Scientist: Which surface of the target does this nanobody cover?

Colleague: A mostly helical patch on a bacterial CinA C-terminal domain-containing protein, where methionine, leucine and isoleucine side chains lie among charged ones. Nothing here has been assayed; every structure and every effect on binding is a model's prediction.

Scientist: Here is the target, possibly one domain of the full protein: MIEISHKLVNALKERNLTLSTAESITGGLVAKLITDIPGSSKVYLGGIVAYSPKAKIEILKIDRKIVEMLGTVDPLVAELMSTNVRNLFKSDIGLSTTGIAGPDPIEGKPGNFSKQQKLCL

And the starting nanobody: QVQLQESGGGLVQAGGSLRLSCAKSGRTESFYPMGWFRQAPGKEREFVAAIKLSGDRTNYADSVKGRFTILRDKGMNTAYLQMNSLEPEDTAVYYCAALGRSPHPYRPTQFWGQGTQVTVSS

Predicted structure:
């Protein structure tokens, strides 16, 4: 976990890119793992813990009907979370997590990106 | 263009059952889920049930859990809503919905049917 966080922060610094995060079941753990890395403040803009479906809809502006039809664990919802948090923070990259508990970092990509990660306990 | 056609609505006594069908027609990319919404007079359209193409995962509104079952025929592009133990509160126009993907900007396209009336009498 911490090795991956170091790699992420270093890669962002080397490329002069910024990152934001949208988390659900990870509850802020991804943000914590990133901010624990020295120098992360130069690349990490912040994140949203969109834990409830309401937060995904009202804060991250995901269409209510999409959330209702797909549920909150769907790859498409994760992609919308990452896209919309990037737009919210004006970062280069957005990274999202949604699913069943357990922390697995999800790689984001510049510009046209999104990723869903499913975590099981 | 994708078109959705509902069928199977009608008048039924409370406690009875109906099965709705939604047939998808037209040229289109593969769609992720199909589902049902309903609108009673004077109310906003509300979610009822959805089923995803892969894995046949389902999602239901709390008000219909245990009474309604959504099914899908993958080869025929048809979704079904089996409605059991119907109550007068289930009276509404039922709309079929489907989602399609757009790669960028990432916004699924929404497709809607014309609706079918379900009326549940005492």
């Amino acid at each position: 976990m911490i090795e991956i966080s170091h790699k992420l922060v270093n890669a962002l610094k080397e490329r002069n890119l910024t990152l934001s995060t949208a988390e659900s079941i990870t509850g802020g753990l991804v943000a914590k793992l990133i901010t624990d890395i020295p120098g992360s403040s130069k690349v990490y803009l912040g994140g949203i813990v969109a834990y409830s479906p309401k937060a995904k809809i009202e804060i991250l502006k995901i269409d209510r009907k999409i959330v209702e039809m797909l549920g909150t664990v769907d790859p498409l919802v994760a992609e919308l979370m990452s896209t919309n948090v990037r737009n919210l923070f004006k970062s280069d990259i957005g990274l999202s997590t949604t699913g069943i508990a357990g922390p697995d970092p999800i790689e984001g990509k510049p510009g046209n990106f999104s990723k869903q990660q499913k975590l099981c306990l | 263009q994708v078109q959705l056609q509902e069928s199977g609505g009608g008048l039924v006594q409370a406690g009875g059952s109906l099965r709705l069908s939604c047939a998808k027609s037209g040229r289109t990319e593969s769609f992720y889920p199909m589902g049902w919404f309903r609108q009673a007079p004077g109310k906003e359209r509300e979610f009822v049930a959805a089923i995803k193409l892969s894995g046949d995962r389902t999602n239901y509104a709390d008000s219909v859990k245990g009474r309604f079952t959504i099914l899908r025929d993958k080869g025929m592009n048809t979704a079904y809503l089996q409605m059991n133990s119907l109550e007068p509160e289930d009276t509404a126009v039922y709309y079929c919905a489907a989602l399609g993907r757009s790669p960028h900007p990432y916004r699924p396209t929404q497709f809607w049917g014309q609706g079918t009336q379900v009326t549940v009498s005492s």

Numbering runs sequentially along each chain, with no antibody scheme, and substitutions are always in the nanobody. Should leucine in place of Ala97, in CDR3, go into affinity maturation?

Colleague: It's optional; predicted binding seems unaffected. Alanine already rests against the target's Met69. Leucine also reaches the target's Lys65, to no evident advantage, so the starting design remains the baseline.

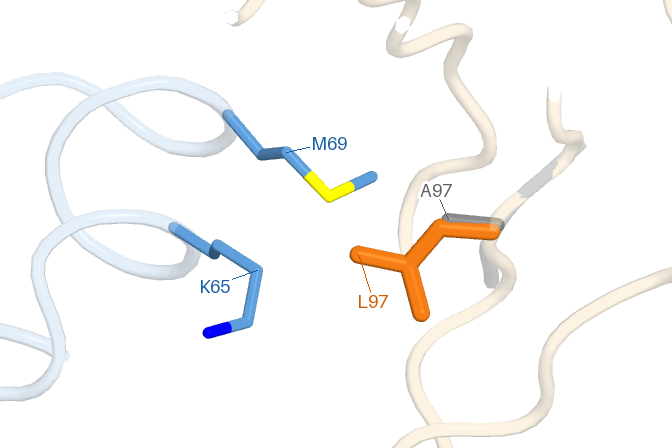
Leucine (orange) in place of Ala97 (gray), with target Lys65 and Met69 (blue) and the old binder laid onto the new pose. These views use one predicted model apiece and draw its polar contacts as dashes; some don't hold up in repeat predictions, and the text doesn't count them.

Scientist: Does combining threonine in place of Tyr32, arginine in place of Ala98 and serine in place of Arg107 tend to improve or spoil binding?

Colleague: It is predicted to spoil it badly. In the baseline, Tyr32 in CDR1 has no steady contact, while Ala98 and Arg107 in CDR3 only graze the target's Met69 and Leu80, respectively. The mutant has no reliable bound arrangement, and such light contacts don't explain why.

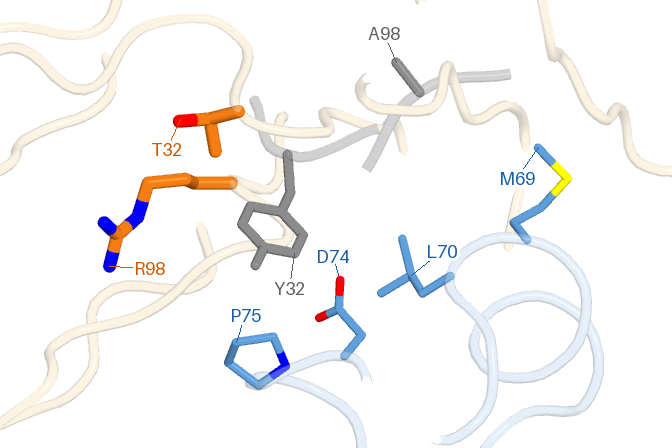
Threonine in place of Tyr32 and arginine in place of Ala98, with target Met69, Leu70, Asp74 and Pro75.

Scientist: Would lysine in place of Tyr32, leucine in place of Lys52 and phenylalanine in place of Tyr106 make a stronger or weaker candidate?

Colleague: Weaker, by prediction. In CDR2, Leu52 still lies against the target's Leu70 but loses lysine's hydrogen bond to that backbone and its salt bridge to target Asp74. The nanobody's Arg57 takes over both. Residue 106 shifts from target Glu79 to Thr83, and residue 32 still has no steady partner, so the cause is unclear.

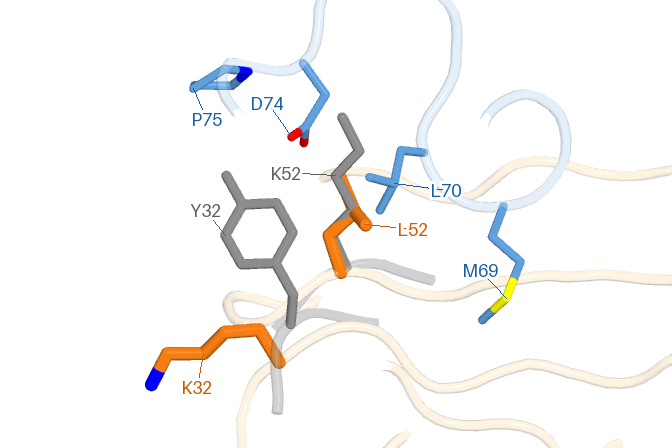
Leucine in place of Lys52 and lysine in place of Tyr32, with target Met69, Leu70, Asp74 and Pro75.

Scientist: Tell me what asparagine in place of Leu99 does to binding.

Colleague: Predicted binding is severely compromised. This CDR3 leucine nestles against the target's Ile66, Met69 and Leu70, and the mutant cannot be placed with confidence. A polar amide is probably a poor match for that greasy cluster, since burying it costs hydrogen bonds to water.

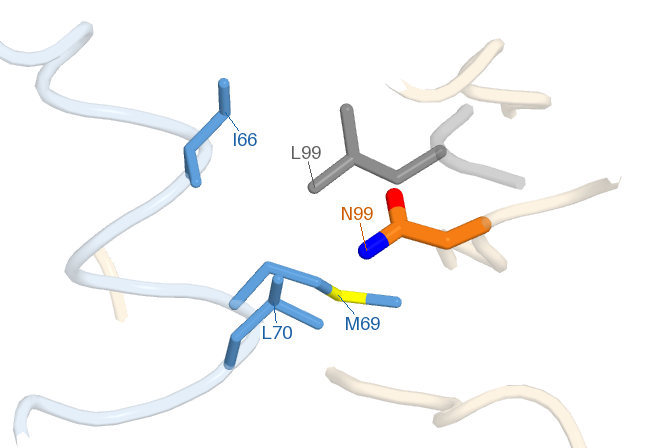
Asparagine in place of Leu99, with target Ile66, Met69 and Leu70.

Scientist: Any binding benefit from threonine in place of Asn59 with isoleucine in place of His104?

Colleague: None; the pair is a predicted liability. Asn59 in CDR2 hydrogen-bonds to the backbone of the target's Glu68, whereas threonine merely brushes Glu68 and Met69. Residue 104 makes no steady contact either way. The lost bond is a plausible cause, though the substitutions aren't separated.

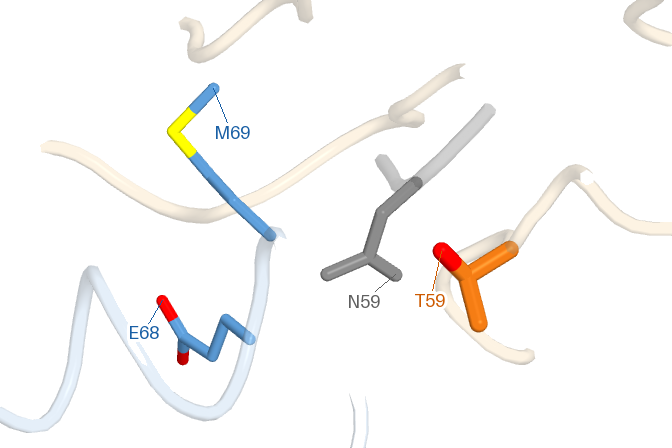
Threonine in place of Asn59, with target Glu68 and Met69.

Scientist: Should alanine in place of Pro33 and histidine in place of Tyr106 go into affinity maturation?

Colleague: Yes; together they seem to boost predicted binding, and this mutant becomes the baseline. Tyrosine simply leans on the target's Glu79, while histidine, with its ring nitrogens, hydrogen-bonds to Glu79 and Thr83 and also reaches Leu80. In CDR1, Ala33 keeps proline's contact with target Met69 but gives up Leu70. The nanobody's Asn59 gains a bond to the Met69 backbone. Either substitution could be responsible.

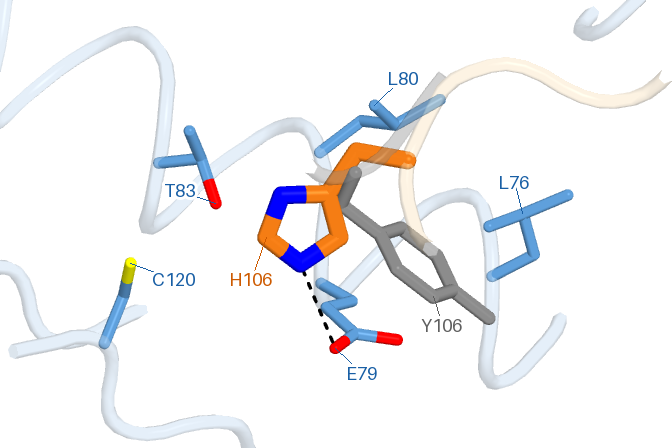
Histidine in place of Tyr106, with target Leu76, Glu79, Leu80, Thr83 and Cys120.

Scientist: Does glycine in place of Ala98, with asparagine in place of Leu99, tend to improve or spoil binding?

Colleague: It tends to spoil it in the predictions. Asn99 keeps the target's Leu70 but loses Ile66 and Met69, again suggesting a need for a nonpolar side chain. Gly98, like alanine, only skims Met69. The nanobody's Tyr32 picks up Leu70, but its His106 loses target Glu79 and its Asn59 loses the bond to Met69.

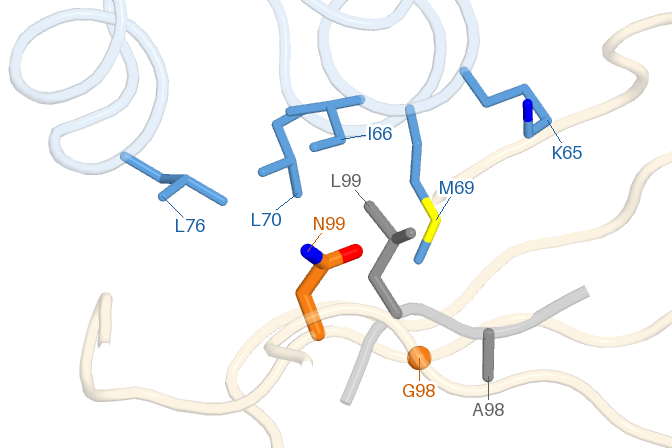
Asparagine in place of Leu99 and glycine in place of Ala98, with target Ile66, Met69 and Leu70.

Scientist: Would leucine in place of Ala33 and serine in place of Asn59 make a stronger or weaker candidate?

Colleague: Much weaker, the model suggests. In the baseline, Ala33 touches the target's Met69, and Asn59 bonds to the backbone of Glu68 and Met69. The mutant finds no convincing way to sit on the target. Serine may be too short for those bonds, but its effect can't be separated from leucine's.

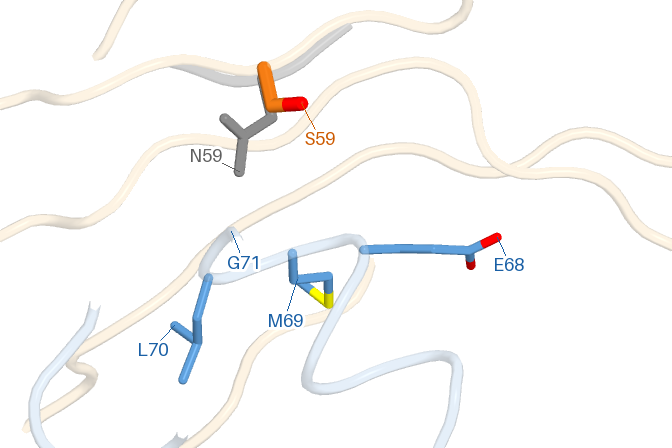
Serine in place of Asn59, with target Glu68, Met69, Leu70 and Gly71 and the mutant laid onto the earlier design's pose.

Scientist: Tell me what valine in place of Pro108 does to binding.

Colleague: It strengthens predicted binding, and valine joins the baseline. At this CDR3 position, both side chains contact the target's Ile66 and Leu76, while the nanobody's His106 now also meets target Cys120. Perhaps removing proline's backbone constraint lets the loop settle better while keeping a nonpolar contact.

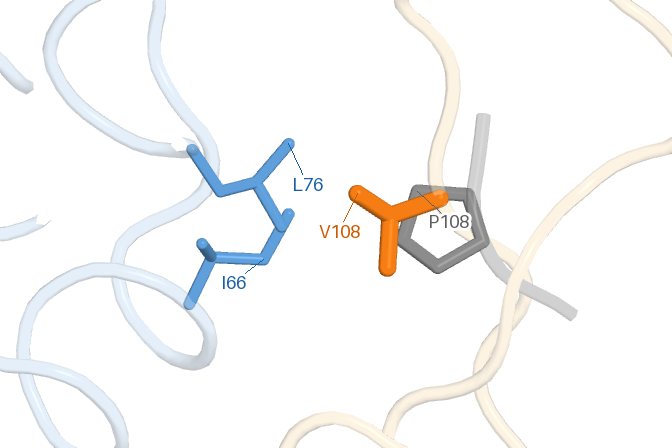
Valine in place of Pro108, with target Ile66 and Leu76.

Scientist: Any binding benefit from phenylalanine in place of Tyr32, leucine in place of Ala33 and aspartate in place of Met34?

Colleague: None; this CDR1 set is a predicted liability. Phe32 adds the target's Leu70 to tyrosine's contact with Leu76, and Leu33 presses on Met69 and Leu70, which alanine now only grazes. But Asp34 loses methionine's faint touch on target Met69, and the nanobody's Lys52, Ala97 and Leu99 lose their packing against Leu70, Met69 and Ile66, respectively. Local gains may come at the expense of the surrounding fit.

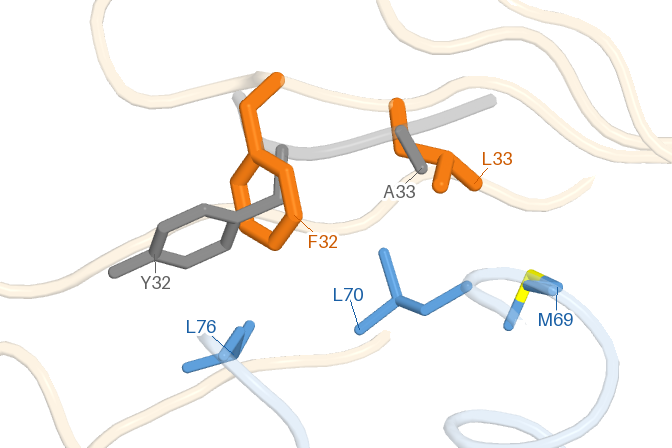
Phenylalanine in place of Tyr32 and leucine in place of Ala33, with target Met69, Leu70 and Leu76.

Scientist: Should isoleucine in place of Leu99 go into affinity maturation?

Colleague: It's optional; modelled binding seems unaffected, and the baseline stays. Isoleucine covers the target's Ile66, Met69 and Leu70 as leucine does, consistent with their similar size and greasiness. The nanobody's Tyr32 gains contact with target Leu70 and a hydrogen bond to Asp74, while its Lys52 slips off Leu70.

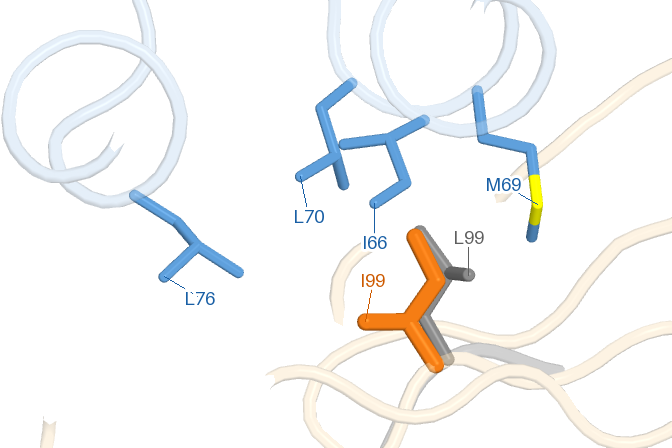
Isoleucine in place of Leu99, with target Ile66, Met69, Leu70 and Leu76.

Scientist: Do glutamine in place of Tyr32, proline in place of Gly35 and isoleucine in place of Val108 tend to improve or spoil binding?

Colleague: They are expected to spoil it badly. In the baseline, Tyr32 meets the target's Leu76, Gly35 skims Met69, and Val108 lies against Ile66 and Leu76. No dependable complex emerges for the mutant. Proline could distort the strand at the end of CDR1, but that is conjecture.

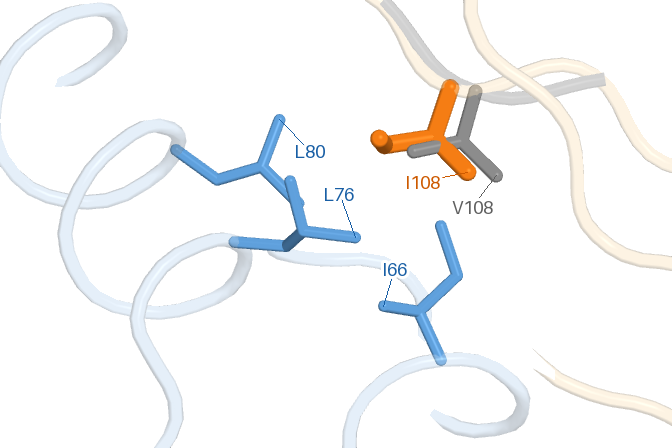
Isoleucine in place of Val108, with target Ile66, Leu76 and Leu80.

Scientist: Would proline in place of Ala33 and lysine in place of Val108 make a stronger or weaker candidate?

Colleague: Far weaker, by prediction. Pro33 rests on the target's Leu70, which alanine only brushes, but Lys108 loses valine's contacts with Ile66 and Leu76. The nanobody's His106 also loses its bond to target Glu79 and its contact with Cys120. A charge probably suits valine's nonpolar site poorly, though restoring proline may contribute.

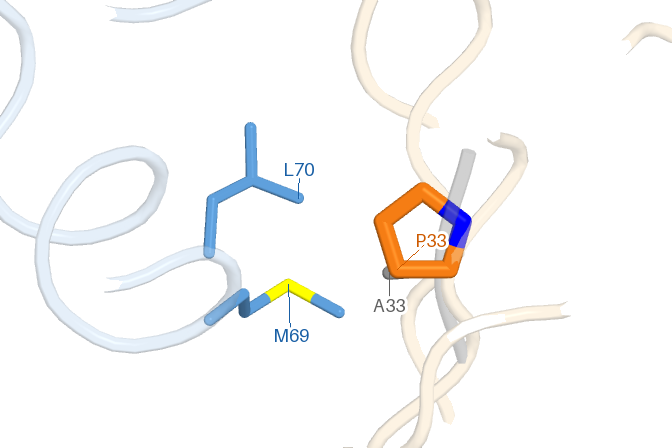
Proline in place of Ala33, with target Met69 and Leu70.

Scientist: Tell me what isoleucine in place of Leu99, phenylalanine in place of Arg101 and leucine in place of Gln110 do to binding.

Colleague: They strengthen predicted binding, and all three enter the baseline. In CDR3, Phe101 lies against the target's Leu76, where arginine has no steady partner. Leu110 trades glutamine's hydrogen bond to target Asp63 for contact with Lys65, and Ile99 keeps leucine's partners. The nanobody's Tyr32 and Lys52 shift as they do with isoleucine alone, while its His106 loses the Glu79 bond and its packing on Thr83. Since isoleucine alone is neutral, the gain probably involves the new nonpolar contact at 101, 110 or both.

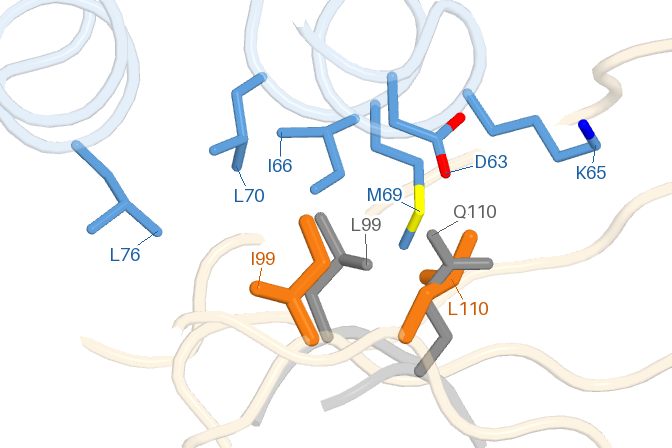
Isoleucine in place of Leu99 and leucine in place of Gln110, with target Asp63, Lys65, Ile66, Met69, Leu70 and Leu76.

Scientist: Any binding benefit from leucine in place of Phe31 with isoleucine in place of Lys52?

Colleague: No predicted benefit and no harm, so the baseline stays. Residue 31 in CDR1 has no steady contact either way. Ile52 meets the target's Leu70 and gives up the salt bridge to Asp74, which the nanobody's Arg57 takes over, perhaps compensating. Asn59 in CDR2 moves its backbone bond from target Glu68 to Met69.

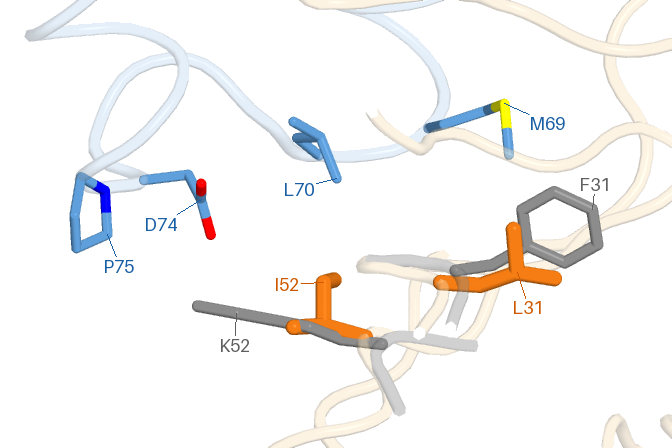
Isoleucine in place of Lys52 and leucine in place of Phe31, with target Met69, Leu70, Asp74 and Pro75.

Scientist: Should phenylalanine in place of Tyr32, lysine in place of Arg57 and tyrosine in place of Ile99 go into affinity maturation?

Colleague: No; they seem to undermine predicted binding severely. Phe32, lacking the hydroxyl that bonds to the target's Asp74, keeps only Leu70. Tyr99 retains target Ile66 and Met69 and bonds to the Ile66 backbone, but loses Leu70. Lys57 grazes target Lys109, whereas arginine has no steady contact. The nanobody's Phe101 and Val108 lose target Leu76 and Leu80, respectively, so the bulkier ring at 99 may displace CDR3.

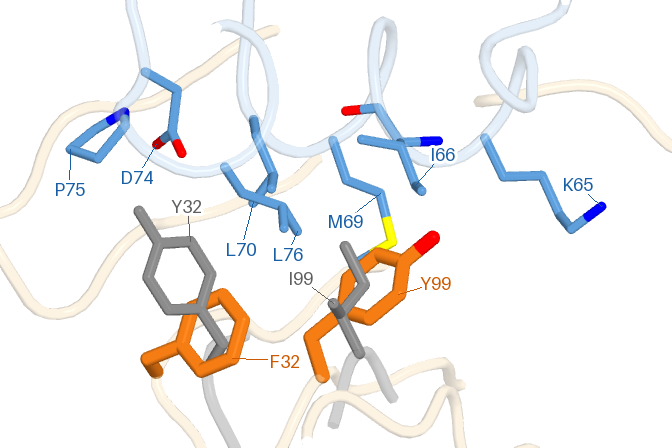
Tyrosine in place of Ile99 and phenylalanine in place of Tyr32, with target Ile66, Met69, Leu70, Asp74 and Leu76.

Scientist: Do asparagine in place of Tyr32, lysine in place of Arg57 and phenylalanine in place of Ala97 tend to improve or spoil binding?

Colleague: They are predicted to spoil it greatly. Asn32 hardly reaches tyrosine's target partners, Leu70, Asp74 and Leu76, and residue 57 stays without a steady contact. Phe97 adds target Lys65 to Met69, while the nanobody's Leu110 loses Lys65 and its Val108 loses Leu80. Its Lys52 and His106 regain bonds to target Leu70 and Glu79, apparently not enough. Losing tyrosine and crowding at 97 are both plausible causes.

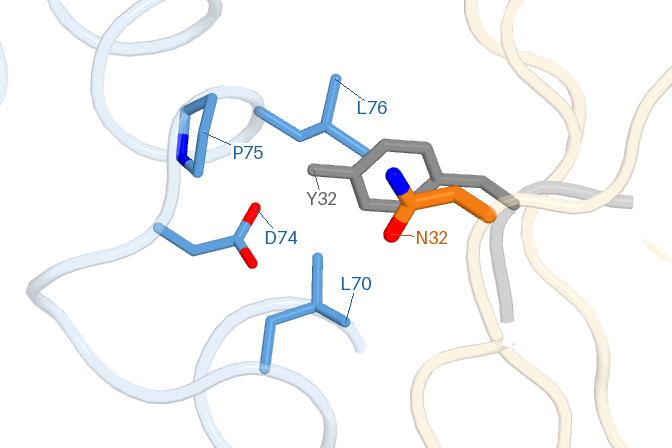
Asparagine in place of Tyr32, with target Leu70, Asp74, Pro75 and Leu76.

Scientist: Which design comes out best overall?

Colleague: The baseline carrying Ala33, Ile99, Phe101, His106, Val108 and Leu110. It is predicted to bind far better than the starting nanobody, with a confidently modelled interface. Its sequence is: QVQLQESGGGLVQAGGSLRLSCAKSGRTESFYAMGWFRQAPGKEREFVAAIKLSGDRTNYADSVKGRFTILRDKGMNTAYLQMNSLEPEDTAVYYCAAIGFSPHPHRVTLFWGQGTQVTVSS

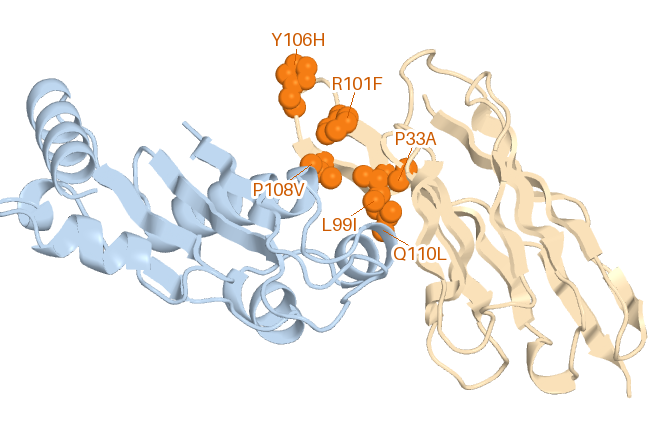
The whole final complex, with the target pale blue, the binder pale orange and the side chains that differ from the start as orange spheres.

Scientist: So what does this target want from a binder?

Colleague: The predictions favor nonpolar cover for its helical patch. The target's Met69 is surrounded by the nanobody's Phe37, Phe47, Ala50, Ala97 and residue 99, where leucine or isoleucine also spans target Ile66 and Leu70. The nanobody's Phe101 and Val108 cover target Leu76, and its Phe37, Leu110 and Trp112 lie against target Lys65.

Around that core, they favor well-placed polar groups: Asn59 for the target's Glu68 backbone, and Tyr32 plus a positive charge, from Lys52 or Arg57, for the target's Asp74. Ala33 and His106 are favored as a pair.

They argue most directly against asparagine at 99. Tyrosine at 99, lysine at 108, proline at 35 and replacements for Tyr32 or Asn59 also look worth avoiding, though each appears only alongside other substitutions.